A nanobody against a VapC family toxin

The surface covered by this nanobody was made of helices and loops, with a hydrophobic patch bordered by acidic side chains. It belonged to a VapC family toxin from a type II toxin-antitoxin system of Phyllobacteriaceae. Every structure and outcome here was predicted by a model, and no binding was measured.

The target sequence was: MAFVLDASVTAAWLLPDEESLLAEYVQDLLVRHHAAVPAVWWFEVRNTLLVAERRKHLSEDQTHFIQDSLASLPIVFDREPDERGLMEIARRNGLTVYDASYVELARRLALPLATLDKAMARAALKEQVDLVLNINP

The starting nanobody was: DVQLVESGGGLVQAGGSLRLSCAASGFTFSSRDMYWGRQAPGKGREWVSGISFIKGITYYADSVKGRFTISRDNAKNTLYLQMNNLKPEDTALYYCARLYGFNLDRAYWGQGTQVTVSS

The two are predicted to dock like this:
Amino acid sequence: MAFVLDASVTAAWLLPDEESLLAEYVQDLLVRHHAAVPAVWWFEVRNTLLVAERRKHLSEDQTHFIQDSLASLPIVFDREPDERGLMEIARRNGLTVYDASYVELARRLALPLATLDKAMARAALKEQVDLVLNINP
Amino acid sequence: DVQLVESGGGLVQAGGSLRLSCAASGFTFSSRDMYWGRQAPGKGREWVSGISFIKGITYYADSVKGRFTISRDNAKNTLYLQMNNLKPEDTALYYCARLYGFNLDRAYWGQGTQVTVSS
């Protein structure tokens, strides 16, 4: 199975503020599956790490190790978003273009979206994009 | 229930070797970065070594580089720490850890195994 990975899930992996069963489930999926991301995901993840370092959650050495570990994940980057589709999704759903890029990618690839962002999840459903759900076998 | 059970500690002379093991259960071991930490008497807990679940990228604290080797066996759900050329300053309670996600501030810790290095 492939899926689109929202930065909100990655933030749940990196920051100390809440436990998420979905975020743990998504990490399990990456053992056997690939995630697709828009280009903005790369920057959002690195910004989250830098913010955490500045708030003294991570040392510089710890940031380095985590960056290397994250870089090893099976992530495929989107080459070019569909600009018309992106703008329509953003306008229709009241999203930033950055948030809309995840929904647009998932819609264009016909892949489910993994997100902890409620506004993005609502937008995905309106755009007939399935959500990754924590399936407890 | 996440469980981490360390073993292999003991008393050893300086210059000697020990191999620690950590048996893991209650989670998908193969999808998690794993770590060893330690706590010497009267000191805070420190990270000793880590190993990623994809490609086996490793981290070592400067104090143990070249002497300690972390490894994992995903088929056995077991984490290892080979400790060579042990020094009295390595005396500590050694803990296996699994992080929540990639967050070093949120770990599930084992009970620990005592390593004592005599001069």

Binder Phe102, in CDR3, lay in the patch against target Trp13, Leu70 and Leu73, while CDR1 met target Gln27 and Asp28. Each variant made swaps in the template, the best nanobody so far, which changed only when bettered.

With p.Arg32Asn in CDR1, computed binding went down sharply. The binder's arginine had packed against target Gln27 and formed a salt bridge with Asp28. The short, neutral asparagine probably could not replace that pairing, and no reliable pose emerged.

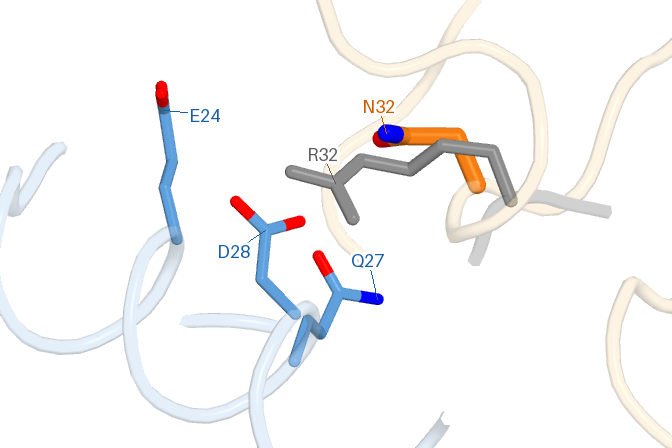
The p.Arg32Asn swap, with the old side chain gray, the new one orange, and target Glu24, Gln27 and Asp28 blue. Throughout, dashed lines are the polar contacts of just the one model drawn; only those that persist from model to model count as bonds in the text.

The CDR3 swap p.Tyr100Phe left the prediction essentially unchanged. Removing the hydroxyl cost a hydrogen bond to the backbone of target Ser20, but the ring still lay against Glu19 and Glu24, suggesting that the bond was dispensable.

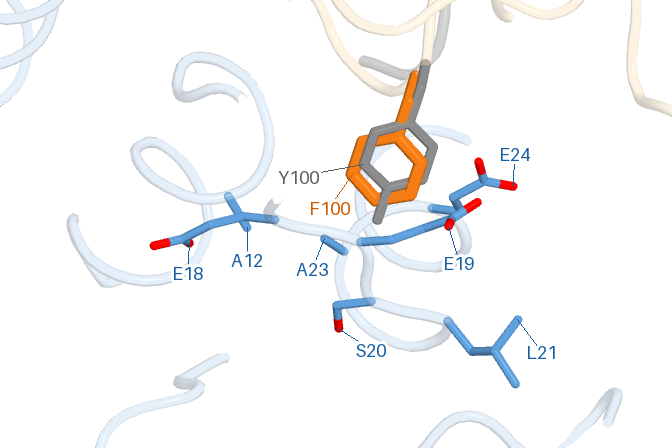
The p.Tyr100Phe swap beside target Glu19, Ser20 and Glu24.

A CDR2 variant combining p.Gly50Trp, p.Phe53Trp and p.Ile57Val came out behind in the prediction. The tryptophans added packing against target Phe65 and Leu30, but valine lost isoleucine's hold on Phe65 and Asp68. Binder Asn103 also lost its backbone hydrogen bond with target Trp13. No single swap could be blamed.

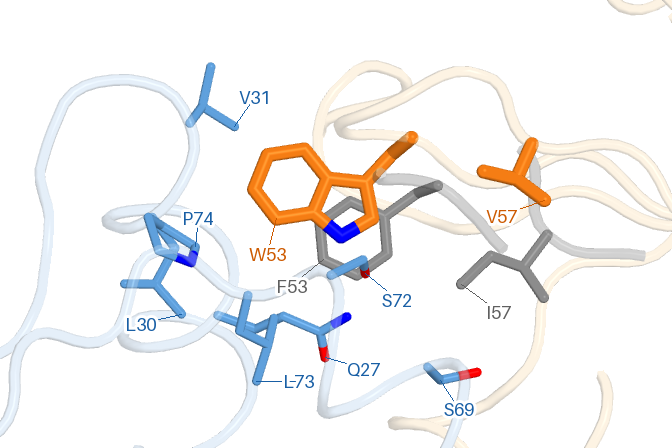
The p.Phe53Trp and p.Ile57Val swaps with target Leu30, Val31 and Leu73.

The predicted effect of p.Tyr100Trp, p.Asp105Ile and p.Tyr108Phe together was negative. Tryptophan kept the packing against target Glu19 and Glu24 without the bond to Ser20, and the other two CDR3 positions lost only glancing contacts. These small differences did not explain the decline.

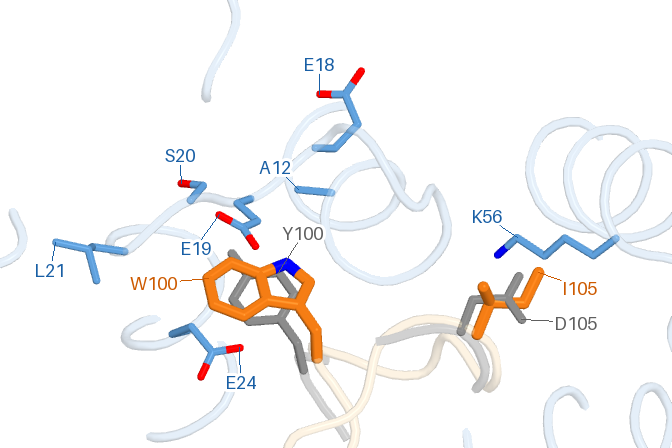
The p.Tyr100Trp and p.Asp105Ile swaps with target Glu19, Glu24 and Lys56.

The modelled interface deteriorated greatly with p.Ser52Arg. This CDR2 serine had only brushed target Phe65 and Ser69, yet with arginine the binder could not be placed confidently. Perhaps a long, charged side chain had no room against that helix.

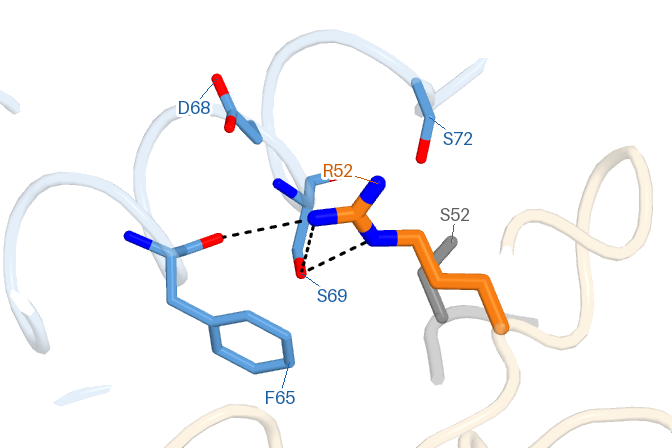
The p.Ser52Arg swap near target Phe65, Asp68 and Ser69.

The CDR1 swap p.Ser30Glu was expected to enhance affinity. Where serine had grazed target Val31, glutamate packed against it and formed a salt bridge with the target's Arg32. Its extra reach and negative charge apparently suited this basic spot, and the variant became the template.

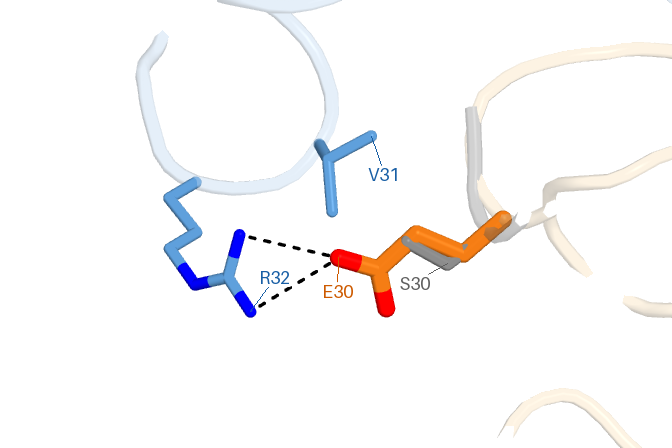
The p.Ser30Glu swap beside target Val31 and Arg32.

Repeated on this template, p.Tyr100Phe came out about level in the prediction. The ring again stayed against target Glu19 and Glu24 without the hydrogen bond to Ser20. The template kept its tyrosine.

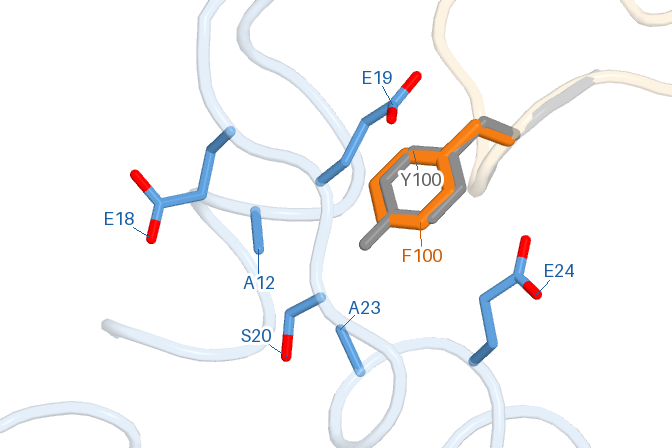
The p.Tyr100Phe swap among target Glu19, Ser20 and Glu24.

Computed binding went down with p.Phe53His, p.Phe102Trp and p.Asn103Ile. Histidine lost most of the CDR2 ring's contact with target Val31 and Leu73. In CDR3, tryptophan moved to target Leu58 and Gln62, isoleucine moved to Pro16 and His57, and their backbone bonds with Trp13 vanished. The altered loop seemed to fit the hydrophobic patch poorly.

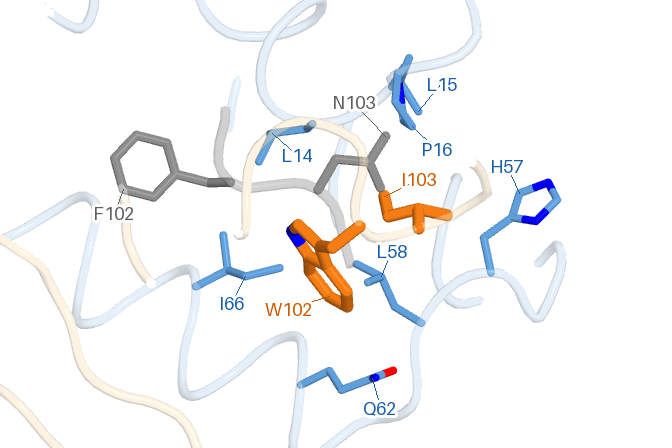
The p.Phe102Trp and p.Asn103Ile swaps near target Pro16, His57, Leu58 and Gln62, with the old binder overlaid on the new pose.

With p.Asp33Asn, p.Gly50Trp and p.Phe53Trp, the modelled interface improved. Binder Asn33 gave up aspartate's hydrogen bond to target Ser69, but binder Trp50 covered target Gln62 and Phe65, where glycine had offered almost nothing. Binder Trp53 lay against target Trp13, Gln27 and Leu73 and donated a hydrogen bond to the Gln27 backbone, which a phenylalanine ring cannot do. Both tryptophans had appeared in a losing variant, so their value probably depended on their neighbours. All three swaps entered the template.

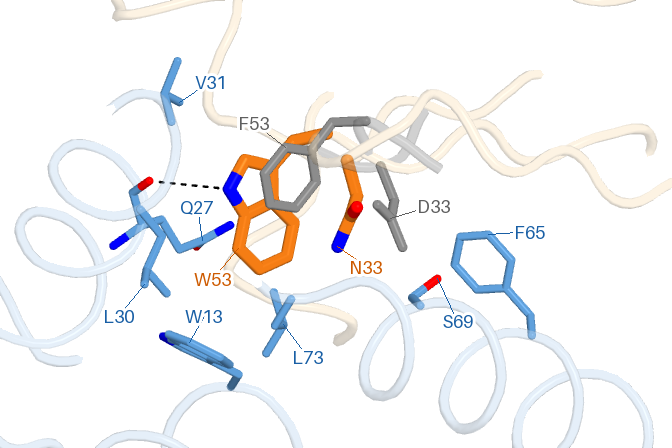
The p.Phe53Trp and p.Asp33Asn swaps with target Trp13, Gln27, Ser69 and Leu73.

The combination of p.Asn33Leu, p.Gly101Phe and p.Leu104Trp was expected to reduce affinity substantially. Each added packing: leucine against target Phe65, phenylalanine around Trp13 and Gln27, and tryptophan along Gln62, Phe65 and Ile66. However, binder Trp53 lost its contact with target Trp13 and its bond to Gln27, possibly displaced by the ring that replaced glycine.

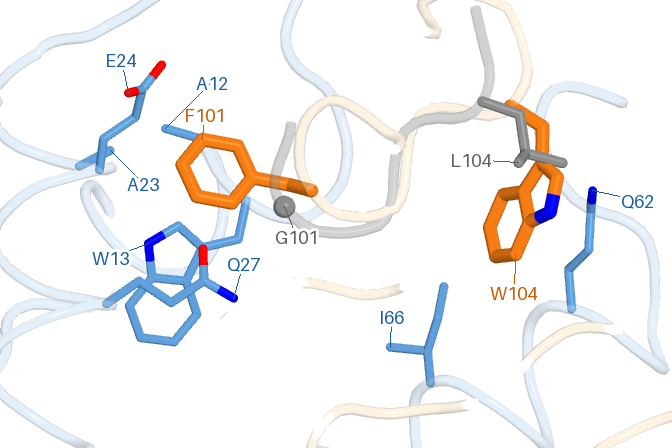
The p.Gly101Phe and p.Leu104Trp swaps with target Trp13, Gln27, Gln62 and Ile66.

A variant carrying p.Trp50Met, p.Gly101Gln and p.Phe102Met came out far behind in the prediction. Binder Met50 kept the tryptophan's partners, but glutamine lost glycine's backbone bond to target Gln27, and binder Met102 left target Trp13 for Leu58 and Gln62. This pointed to CDR3, though neither swap there was isolated.

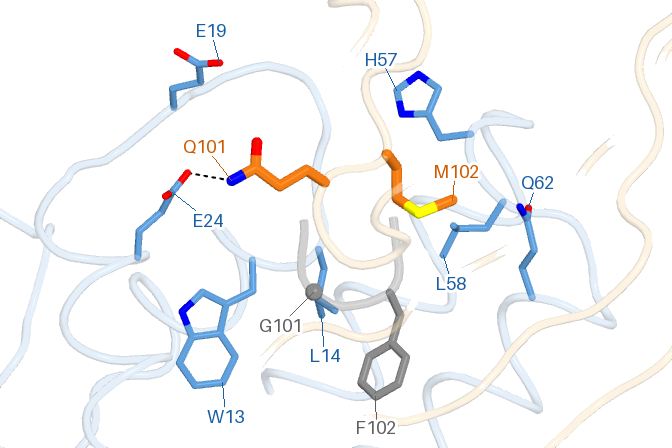
The p.Phe102Met and p.Gly101Gln swaps near target Trp13, Glu19, Leu58 and Gln62, with the old binder overlaid on the new pose.

For p.Tyr59Met, p.Phe102Lys and p.Asn103Arg, the predicted effect was strongly negative. Tyrosine had rested on target His64 and Phe65, phenylalanine had filled the hydrophobic patch, and asparagine had bonded to the target's Leu15 backbone. No dependable pose remained, and the cost of burying lysine's charge was one plausible cause.

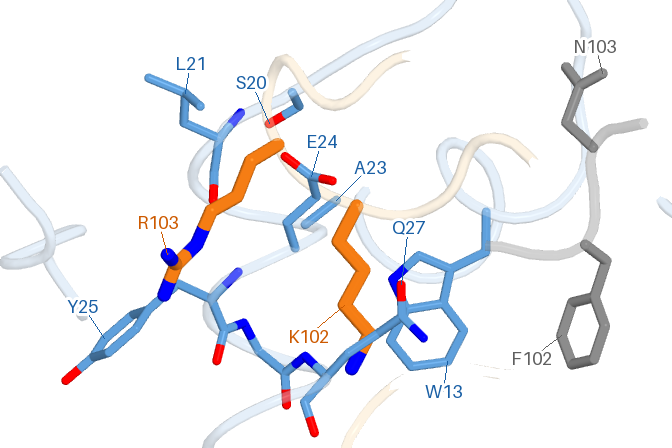
The p.Phe102Lys and p.Asn103Arg swaps near target Trp13, Glu24 and Gln27, with the variant overlaid on the template's pose.

On its own, p.Ser31Arg sent computed binding steeply down. The CDR1 serine had hydrogen-bonded to target Asp28 and, through its backbone, to Gln27. Arginine left the binder's placement uncertain despite the nearby acid, suggesting that fit mattered more here than complementary charge.

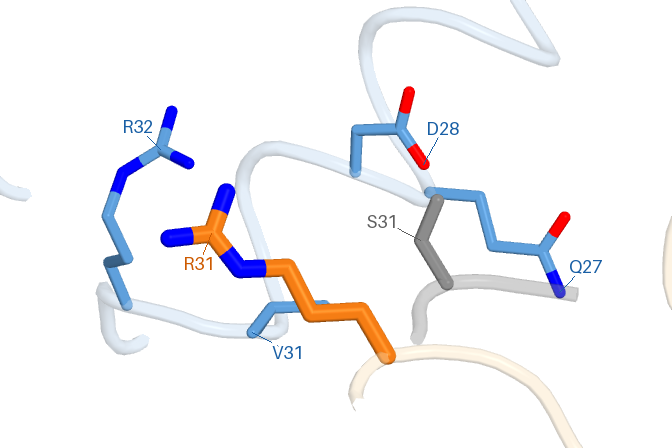
The p.Ser31Arg swap beside target Gln27, Asp28, Val31 and Arg32.

The modelled interface deteriorated markedly under p.Ser31Asn, p.Tyr100Val and p.Arg106Lys. Asparagine lost the hydrogen bond to target Asp28, valine gave up the ring's packing along Glu18, Glu19, Ser20 and Glu24, and lysine lacked arginine's salt bridge with Asp17. Any of these losses could have contributed.

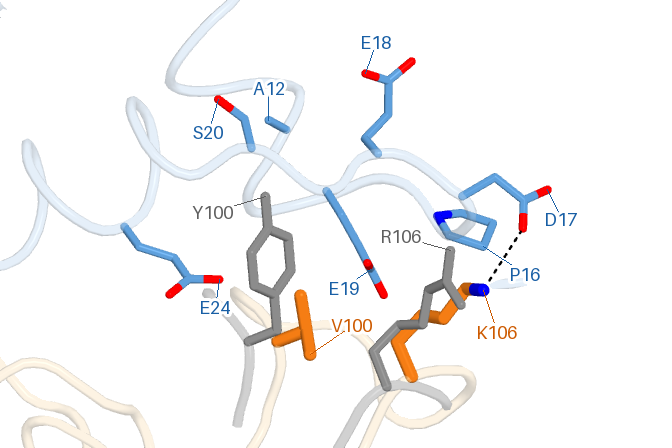
The p.Tyr100Val and p.Arg106Lys swaps with target Pro16, Asp17, Glu19 and Glu24.

Together, p.Ile54Val, p.Phe102Met and p.Arg106Lys were expected to reduce affinity greatly. Valine no longer reached target Leu30 or Pro74, methionine lost Trp13 and Leu14, and lysine traded the Asp17 salt bridge for a bond to the Pro16 backbone. Binder Trp53 also parted from target Trp13, so these conservative swaps appeared to loosen the hydrophobic centre.

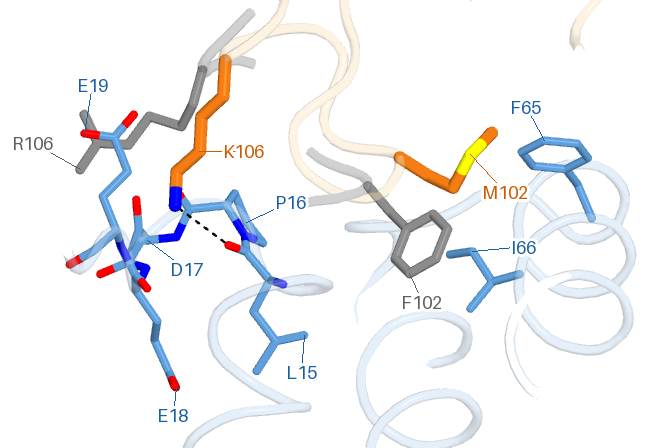
The p.Phe102Met and p.Arg106Lys swaps with target Pro16, Asp17, Phe65 and Ile66.

Computed binding went up with p.Lys55Gly, p.Ile57Val and p.Tyr100Phe. Glycine gave up most of lysine's contact with target Ser72, while valine settled against Phe65 and Asp68. The backbone of binder Ile54 gained a hydrogen bond to target Ser72. Phenylalanine kept most of tyrosine's packing, although binder Arg106 lost its salt bridge. Since p.Tyr100Phe alone had been neutral on earlier templates, the gain probably came from CDR2. All three swaps were kept.

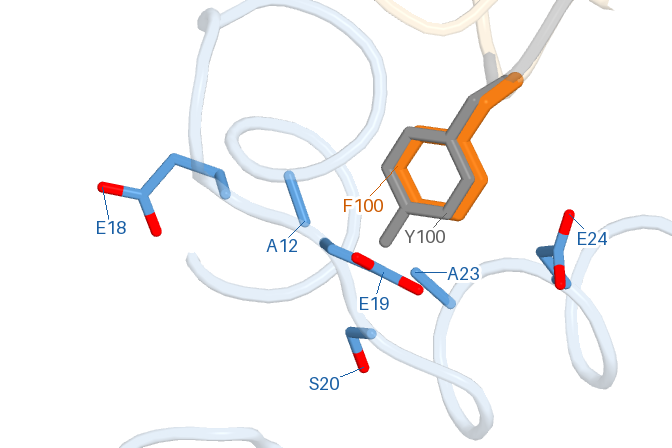
The p.Tyr100Phe swap alongside target Glu18, Glu19, Ser20 and Glu24.

That variant was the best overall, far ahead of the start in the prediction. It carried p.Ser30Glu, p.Asp33Asn, p.Gly50Trp, p.Phe53Trp, p.Lys55Gly, p.Ile57Val and p.Tyr100Phe.

Its sequence was: DVQLVESGGGLVQAGGSLRLSCAASGFTFESRNMYWGRQAPGKGREWVSWISWIGGVTYYADSVKGRFTISRDNAKNTLYLQMNNLKPEDTALYYCARLFGFNLDRAYWGQGTQVTVSS

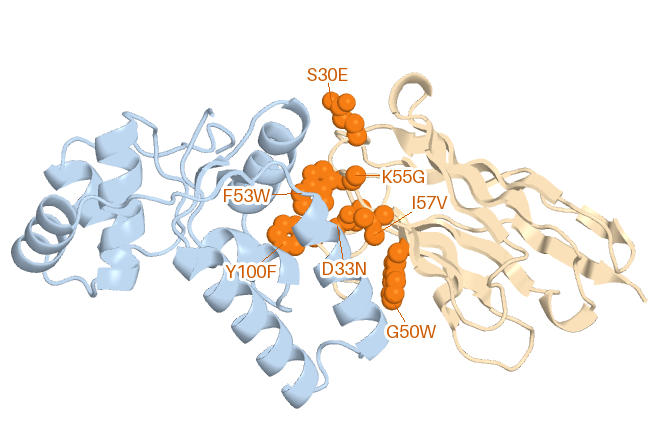
The final complex, with the target pale blue, the binder pale orange and side chains differing from the start as orange spheres.

The predictions favored a binder with an aromatic centre: Phe102 and Trp53 against target Trp13, and binder Trp50 against target Phe65, the tryptophans succeeding in the company of binder Glu30 and Asn33. In CDR1 they favored matched charges, with binder Glu30 facing target Arg32, and binder Arg32 and the small Ser31 facing target Asp28. Binder position 100 accepted tyrosine or phenylalanine, and CDR2 did well with Ile54, Gly55 and Val57 together.

The predictions disfavored arginine at binder positions 31 and 52, and asparagine at 32. Every variant that replaced binder Gly101 or Phe102 also fell behind, always alongside other swaps, so keeping both looked the safer choice.